Engineer: The target is an Smr/MutS family protein from a Candidatus Dojkabacteria bacterium.

Target sequence: MARQLNMQVFDAELDFHEFGIIDHADIEKILFEFIEDSHYYDKKNLLVITGKGNVVRPLVKKLLAQNPLVKKFKQAGYFSGQEGAFEVELY

Starting binder: QEELRRELELSAEVQLLPVGPQGRAYFKVGGRLLSVRSPPPGASPEAREAFRARARERILAEAAEIDPELAERVEAQ

Backbone model:
């Protein structure tokens, strides 16, 4: 019997580690544009990688909760970054 | 992307951030974050050239809004 890894496929991915040092306004702009672009291109299942620190992750969580295009979001699964990422579903 | 980086390195006033998620390239000009839509991977040379022209125009416009002297320094390259 073949084993299948739980490989979740996301329509798009945003990794905040790749921006280097950025402030709150930068984080807001990047995330907002990522969500707006995703919605525009009909990409509904997104991965947002924040890391486990005290700046990016809490702000992203707040912004996701406030965004009207976000249907739901949760901590990512074991193979998708766990505590350092969010799985995001858009309307 | 190397050509865009080279162009921007000629102007020390503009930083290219290393990664643009899904169809955006990000730049820092005068401490402000700016984004420009970029062509997808494998796009034609014409699409890449049009992107560079749009990026240059947006960067110069943003610099001018911040400080006309900054715009002159950015353009001098």
């Amino acid at each position: 019997m073949a084993r299948q890894l739980n490989m979740q496929v996301f329509d798009a991915e945003l990794d905040f580690h790749e921006f280097g040092i950025i402030d709150h306004a930068d984080i807001e702009k990047i995330l907002f544009e990522f969500i707006e672009d995703s919605h525009y291109y009909d990409k509904k299942n997104l991965l947002v990688i924040t890391g486990k620190g005290n700046v990016v992750r809490p702000l992203v969580k707040k912004l996701l909760a406030q965004n009207p295009l976000v249907k739901k979001f949760k901590q990512a699964g074991y193979f998708s970054g766990q505590e350092g990422a969010f799985e995001v579903e858009l309307y | 992307q190397e050509e865009l980086r080279r162009e921007l390195e000629l102007s020390a006033e503009v930083q290219l951030l290393p990664v643009g998620p899904q169809g955006r390239a990000y730049f820092k000009v005068g401490g402000r974050l700016l984004s420009v839509r970029s062509p997808p991977p494998g796009a034609s040379p014409e699409a890449r050239e049009a992107f560079r022209a749009r990026a240059r125009e947006r960067i110069l416009a943003e610099a001018a809004e911040i400080d006309p002297e900054l715009a002159e320094r950015v353009e001098a390259q």

Analyst: Every structure and binding outcome here is a computed prediction, not a measurement.

Engineer: How does the binder's Q22->F substitution alter the interaction?

Analyst: It is predicted to enhance it. In this loop, glutamine hydrogen-bonds to the target's S38 and F34 backbone while resting against F34 and D37. Phenylalanine gives up those bonds but lies across target A12, F34, D37, S38, Y41 and K43, probably burying more surface. Binder K28 also gains a salt bridge to target D23. This candidate becomes the working design.

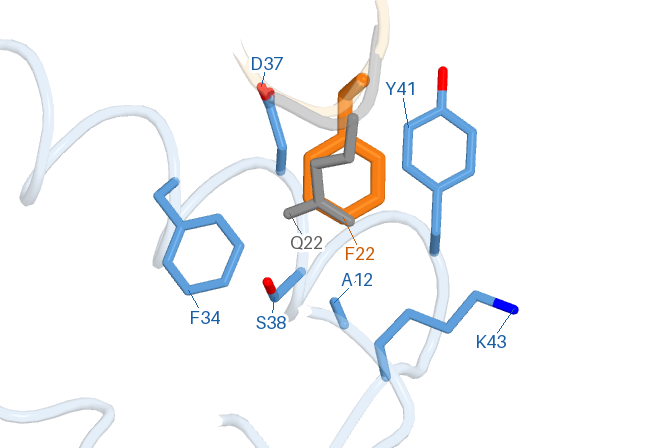
Q22->F, with the old side chain gray, the new one orange, and target residues including F34, S38 and Y41 blue. Here and below, any dashes link polar atoms that lie close in one sampled model; a bond that most other predictions lack is treated as absent in the text.

Engineer: Does S35->K hold the target more firmly than the working design does?

Analyst: No, far less firmly in the prediction. The serine, on the binder's third strand, hydrogen-bonds to target E33. Lysine might seem a natural partner for glutamate, but it yields no reliable pose, perhaps because it is too long. Serine stays.

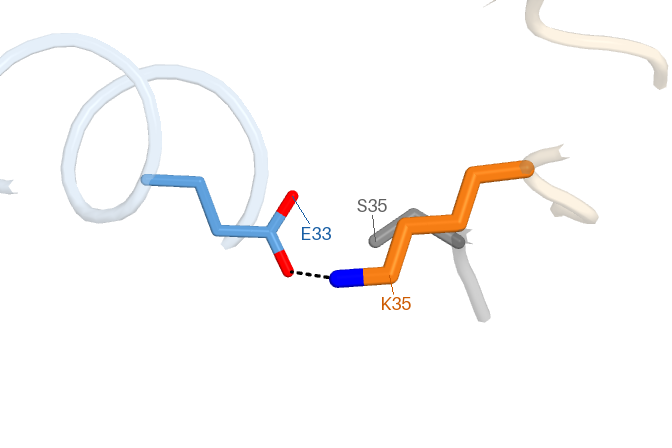
S35->K beside target E33.

Engineer: Would binding be better or worse after R24->M?

Analyst: Neither, it is expected to be similar. This second-strand arginine forms salt bridges with target E33 and D37, which methionine only grazes. Binder K28's bridge to target D23 also disappears. Arginine stays, though its bridges seem dispensable, possibly because exposed charges interact nearly as well with water.

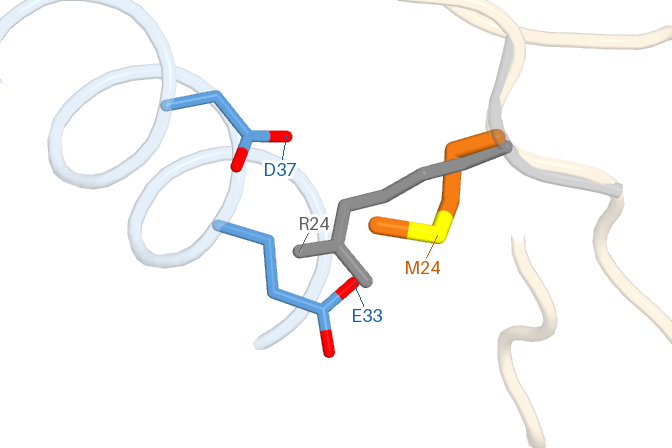
R24->M near target E33 and D37.

Engineer: What does F22->R do to the interaction?

Analyst: It diminishes the predicted binding. Arginine finds no lasting contact where the ring covered the target's F34 and Y41 patch. Binder V19 picks up target E18, but binder Y26 loses target I30, and K28 its bridge to target D23. Phenylalanine stays.

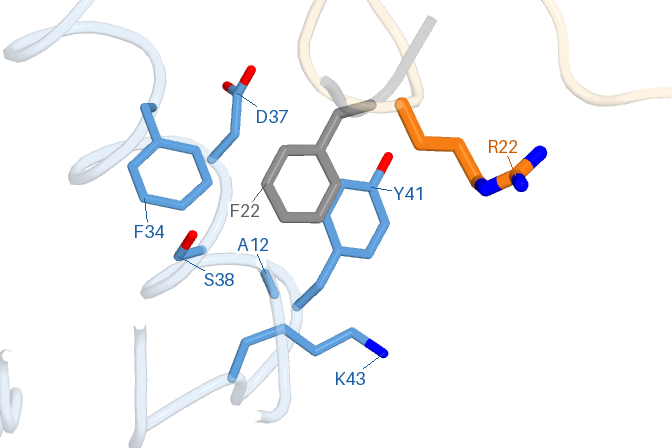
F22->R with target F34, D37 and Y41.

Engineer: I'm curious whether K28->N gives a firmer hold.

Analyst: No, a looser one is predicted. Lysine, on the second strand, pairs with the target's acidic D23 and D26. Asparagine is shorter and neutral, and keeps no stable contact, so it is dropped.

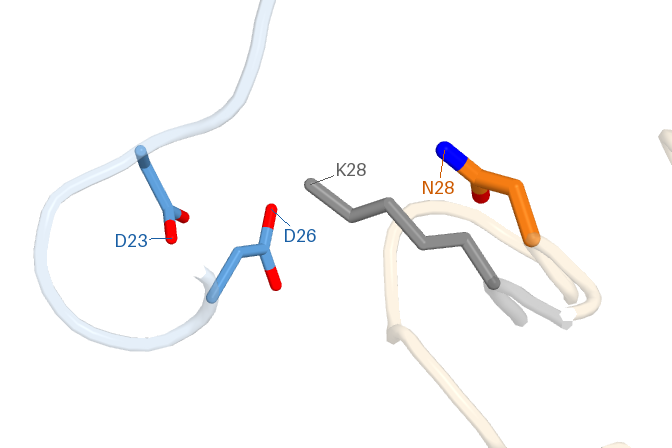
K28->N near target D23 and D26.

Engineer: Better or worse with K28->Y?

Analyst: Worse, according to the prediction. Tyrosine merely brushes target D26 and cannot replace the salt bridges. Both neutral replacements fall short, suggesting that the charge matters, and lysine stays.

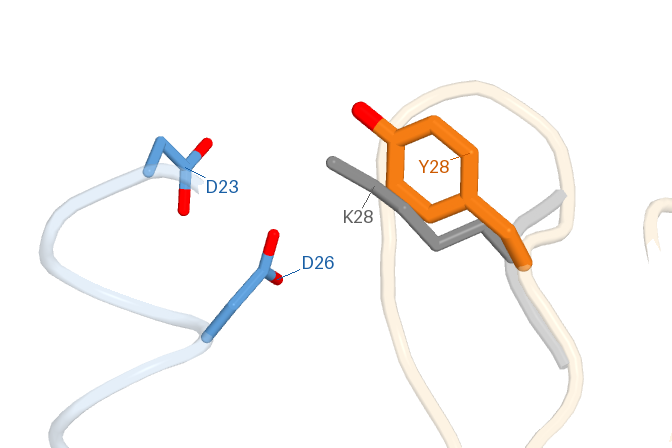
K28->Y near target D23 and D26.

Engineer: How does P18->G affect the interaction?

Analyst: It enhances the modelled binding, and glycine joins the working design. Proline, in the first strand, only skims target E18 and F19, and glycine skims just F19. The contacts don't explain the gain, though removing proline's rigid ring may let the strand settle.

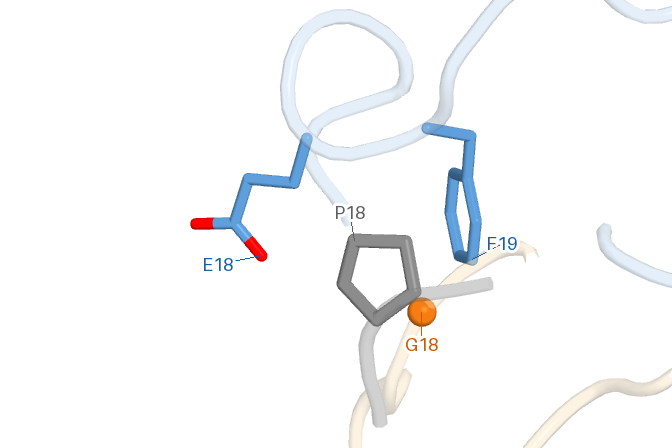
P18->G beside target E18 and F19.

Engineer: Is the target held more firmly with E62->L?

Analyst: Yes, more firmly in the prediction, so leucine is kept. Neither residue makes steady target contact from this position in the binder's second helix. Elsewhere, binder L17 gains a backbone-to-backbone hydrogen bond with target G20. The effect is presumably indirect, perhaps through the binder's fold or reduced negative charge facing an acidic site.

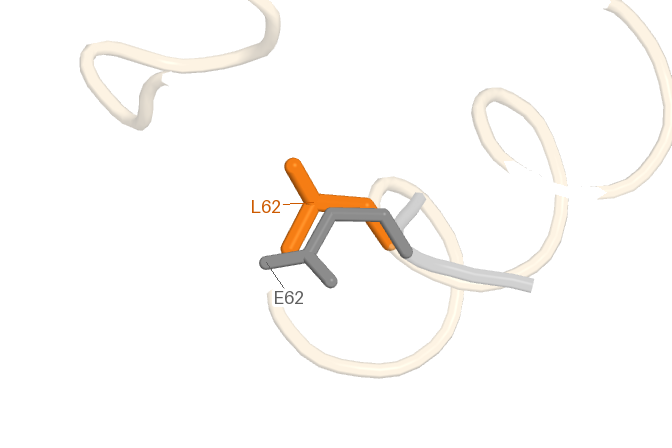
E62->L, with no target residue close enough to draw.

Engineer: Would R24->E bind better or worse?

Analyst: Far worse, the prediction says, and it is discarded. The salt bridges to target E33 and D37 give way to a negative charge near D37. Binder P21 gains target E13, but binder F22 loses target A12, and L33 loses target I30. Since neutral methionine is tolerated here, repulsion is the likelier cause than the missing bridges.

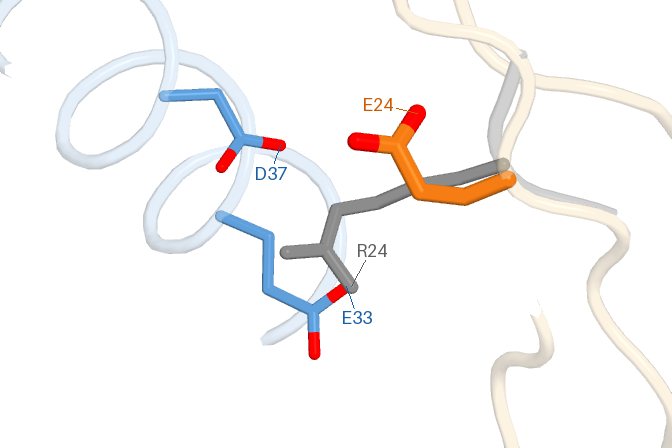
R24->E near target E33 and D37.

Engineer: How does L33->R alter the interaction?

Analyst: It is predicted to strengthen it. This third-strand leucine rests on target D26, K29 and I30. Arginine leaves I30, lies along A25, D26 and K29, and forms salt bridges with D23 and D26, so it probably suits this acidic stretch through both reach and charge. Binder L17 also meets target D26, and binder Y26 meets target K29. Arginine enters the working design.

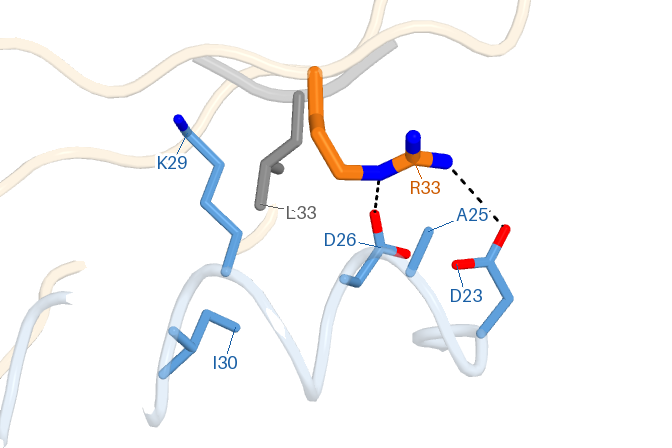
L33->R with target D23, A25, D26, K29 and I30.

Engineer: Does G18->W leave the target more firmly bound?

Analyst: No, much less firmly, as modelled. Where glycine hardly reaches target F19, tryptophan presses against L14, E18 and F19. Binder P21 trades target L14 for A12, and binder R33 gains a hydrogen bond to target I21's backbone. But binder L17 loses both its backbone bond to target G20 and its contact with D26. The bulky ring seems to displace the strand, so glycine stays.

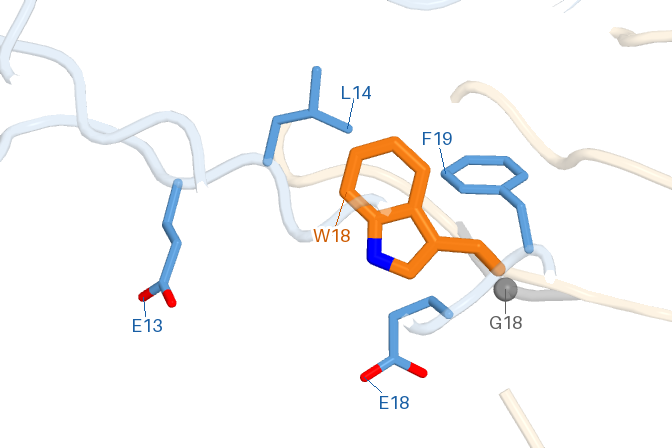
G18->W with target L14, E18 and F19, the old binder overlaid on the new pose.

Engineer: Better or worse with F22->R on the present working design?

Analyst: Far worse, by prediction. Of the broad patch the ring covers, arginine touches only target Y41. A flexible, charged chain seems a poor substitute for a flat hydrophobic face, and phenylalanine remains.

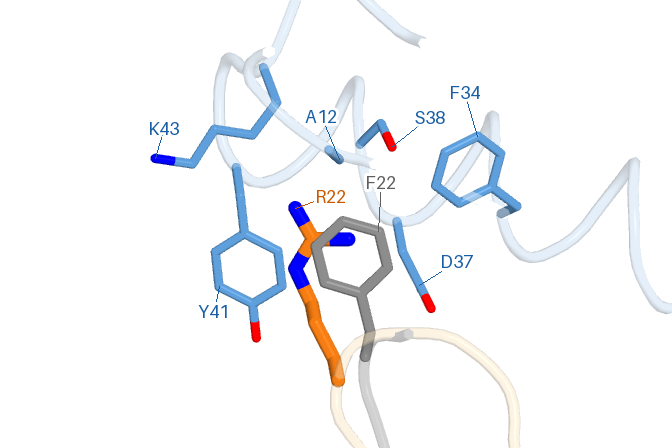
F22->R with target F34, D37 and Y41.

Engineer: What does R33->W do to the interaction?

Analyst: It sharply diminishes the computed binding. Tryptophan touches only target K29, losing the bridges to D23 and D26. Binder Y26 also slips off target K29, and K28 packs less against target D26. Bulk apparently cannot stand in for charge, so arginine stays.

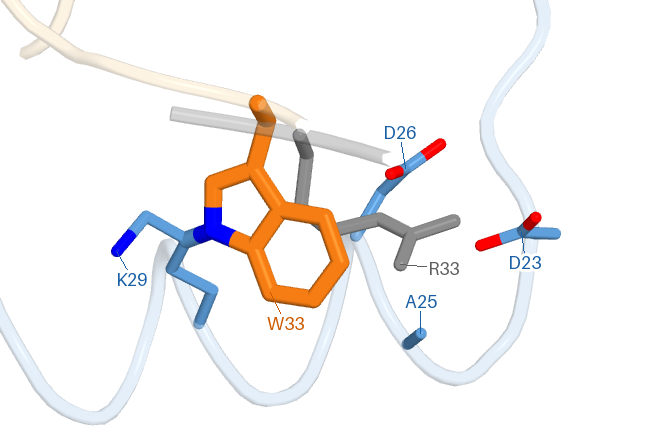
R33->W with target D23, D26 and K29.

Engineer: I'm curious whether S35->E tightens the hold.

Analyst: No, it is predicted to loosen it greatly. Glutamate forms a salt bridge with target K29, but puts a negative charge beside target E33, serine's hydrogen-bond partner. Binder R24 loses its bridge to E33, while binder Y26 and K28 lose packing on target K29 and D26, respectively. Serine stays.

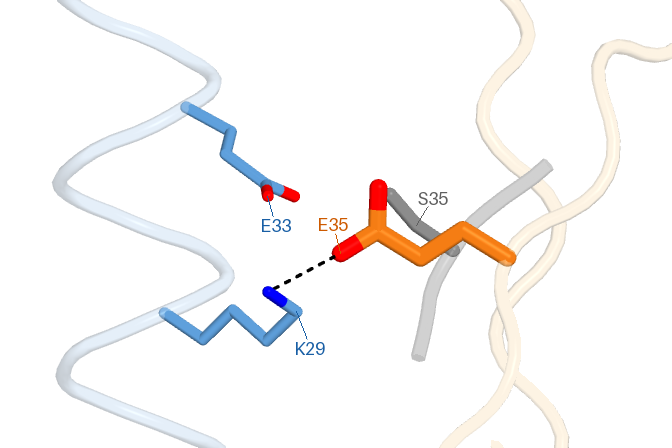
S35->E with target K29 and E33.

Engineer: Would G20->K in the binder be better or worse?

Analyst: Far worse in the prediction, so it is dropped. Both residues at this first-strand position only graze target F19, and binder K28 loses packing on target D26. That hardly explains so large a drop. The backbone just before the contact loop may need glycine's flexibility.

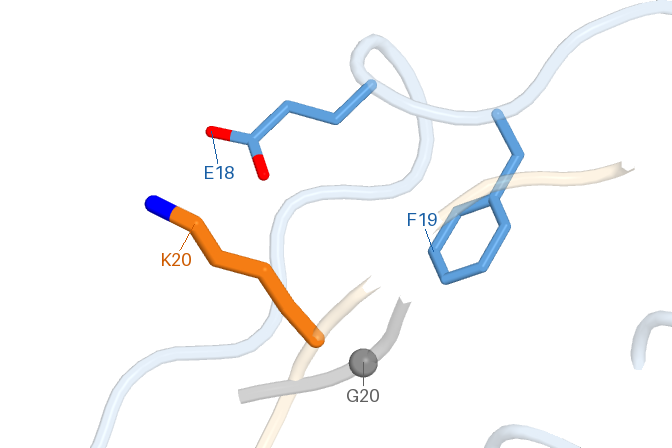
Binder G20->K near target E18 and F19.

Engineer: How does F22->Q change the interaction?

Analyst: It weakens the predicted binding. Restoring glutamine recovers the hydrogen bond to target S38 but forfeits the ring's broad packing. That supports surface coverage as the source of phenylalanine's advantage, and the ring stays.

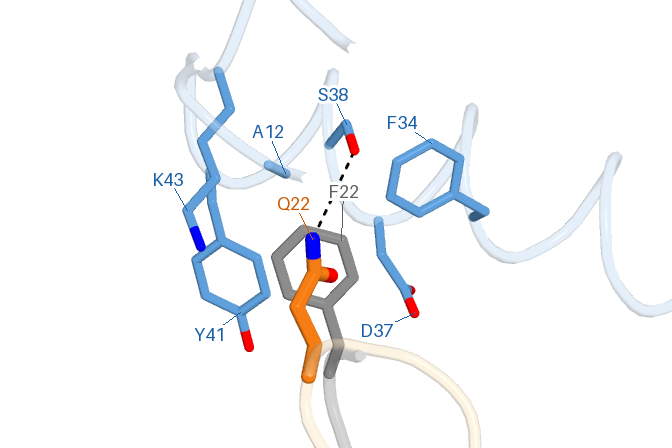
F22->Q with target F34, S38 and Y41.

Engineer: Does S35->N hold the target more firmly?

Analyst: No, less firmly, the prediction suggests. Asparagine keeps the hydrogen bond to target E33, yet binder R24, Y26 and K28 lose the same contacts as with glutamate. Positive, negative and neutral replacements all fare worse, and all are larger than serine, which points to limited room. Serine stays.

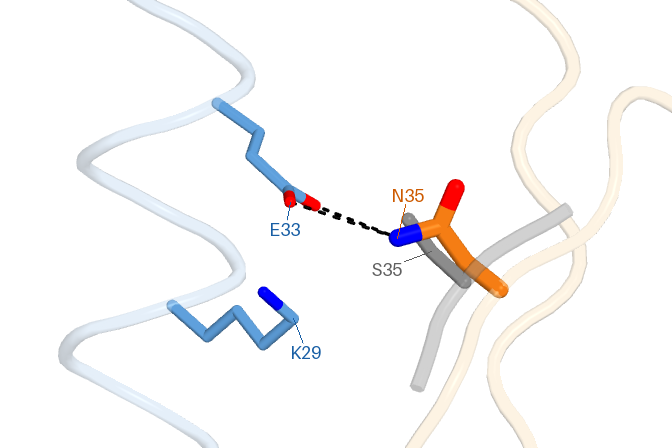
S35->N with target K29 and E33.

Engineer: Better or worse after Q15->Y?

Analyst: Worse, as computed. This first-strand glutamine barely reaches target I21, and tyrosine makes no lasting contact. So small a contact change leaves the loss unexplained, and glutamine stays.

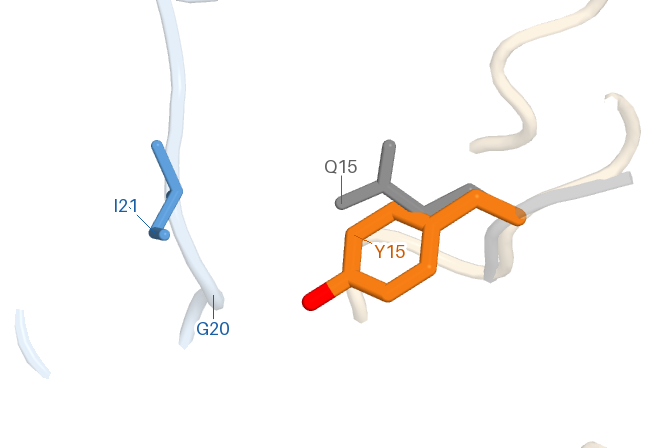
Q15->Y near target G20 and I21.

Engineer: Which design comes out best overall?

Analyst: The one carrying P18->G, Q22->F, L33->R and E62->L. It is predicted to bind far better than the starting binder, with a confidently modelled interface.

Final sequence: QEELRRELELSAEVQLLGVGPFGRAYFKVGGRRLSVRSPPPGASPEAREAFRARARERILALAAEIDPELAERVEAQ

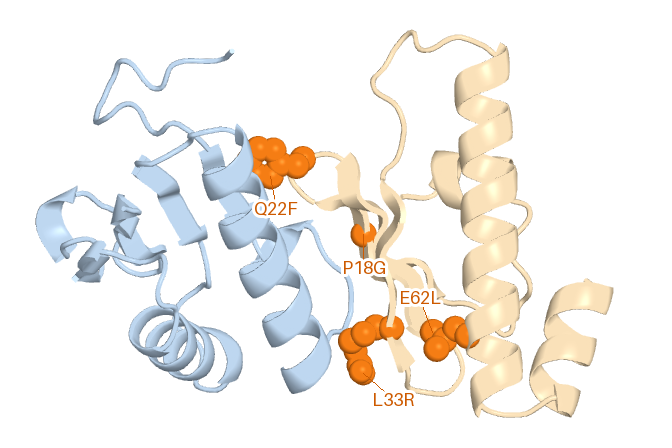
The final complex, with the target pale blue, the binder pale orange and the substituted side chains as orange spheres.

Engineer: What does this target want from a binder?

Analyst: The predictions favor an aromatic ring at binder position 22, over the target's F34 and Y41 patch, and long positive side chains at binder 28 and 33, facing target D23 and D26. Between them, binder Y26 lies on target F19, K29 and I30 and hydrogen-bonds to E33, which also accepts a bond from a small serine at binder 35. Binder R24 and R37 pair with target D37, although 24 tolerates methionine.

Binder L17's backbone bond to target G20 and P21's packing on target L14 and F34 complete the interface, though L17, P21, Y26 and R37 are never varied. Glycine is favored at binder 18 and 20, and leucine at 62, away from the target.

The predictions argue against acidic residues facing target E33 and D37, arginine or glutamine at binder 22, neutral replacements at 28 and 33, tyrosine at 15, and added bulk at 18, 20 or 35, even where it brings new contacts.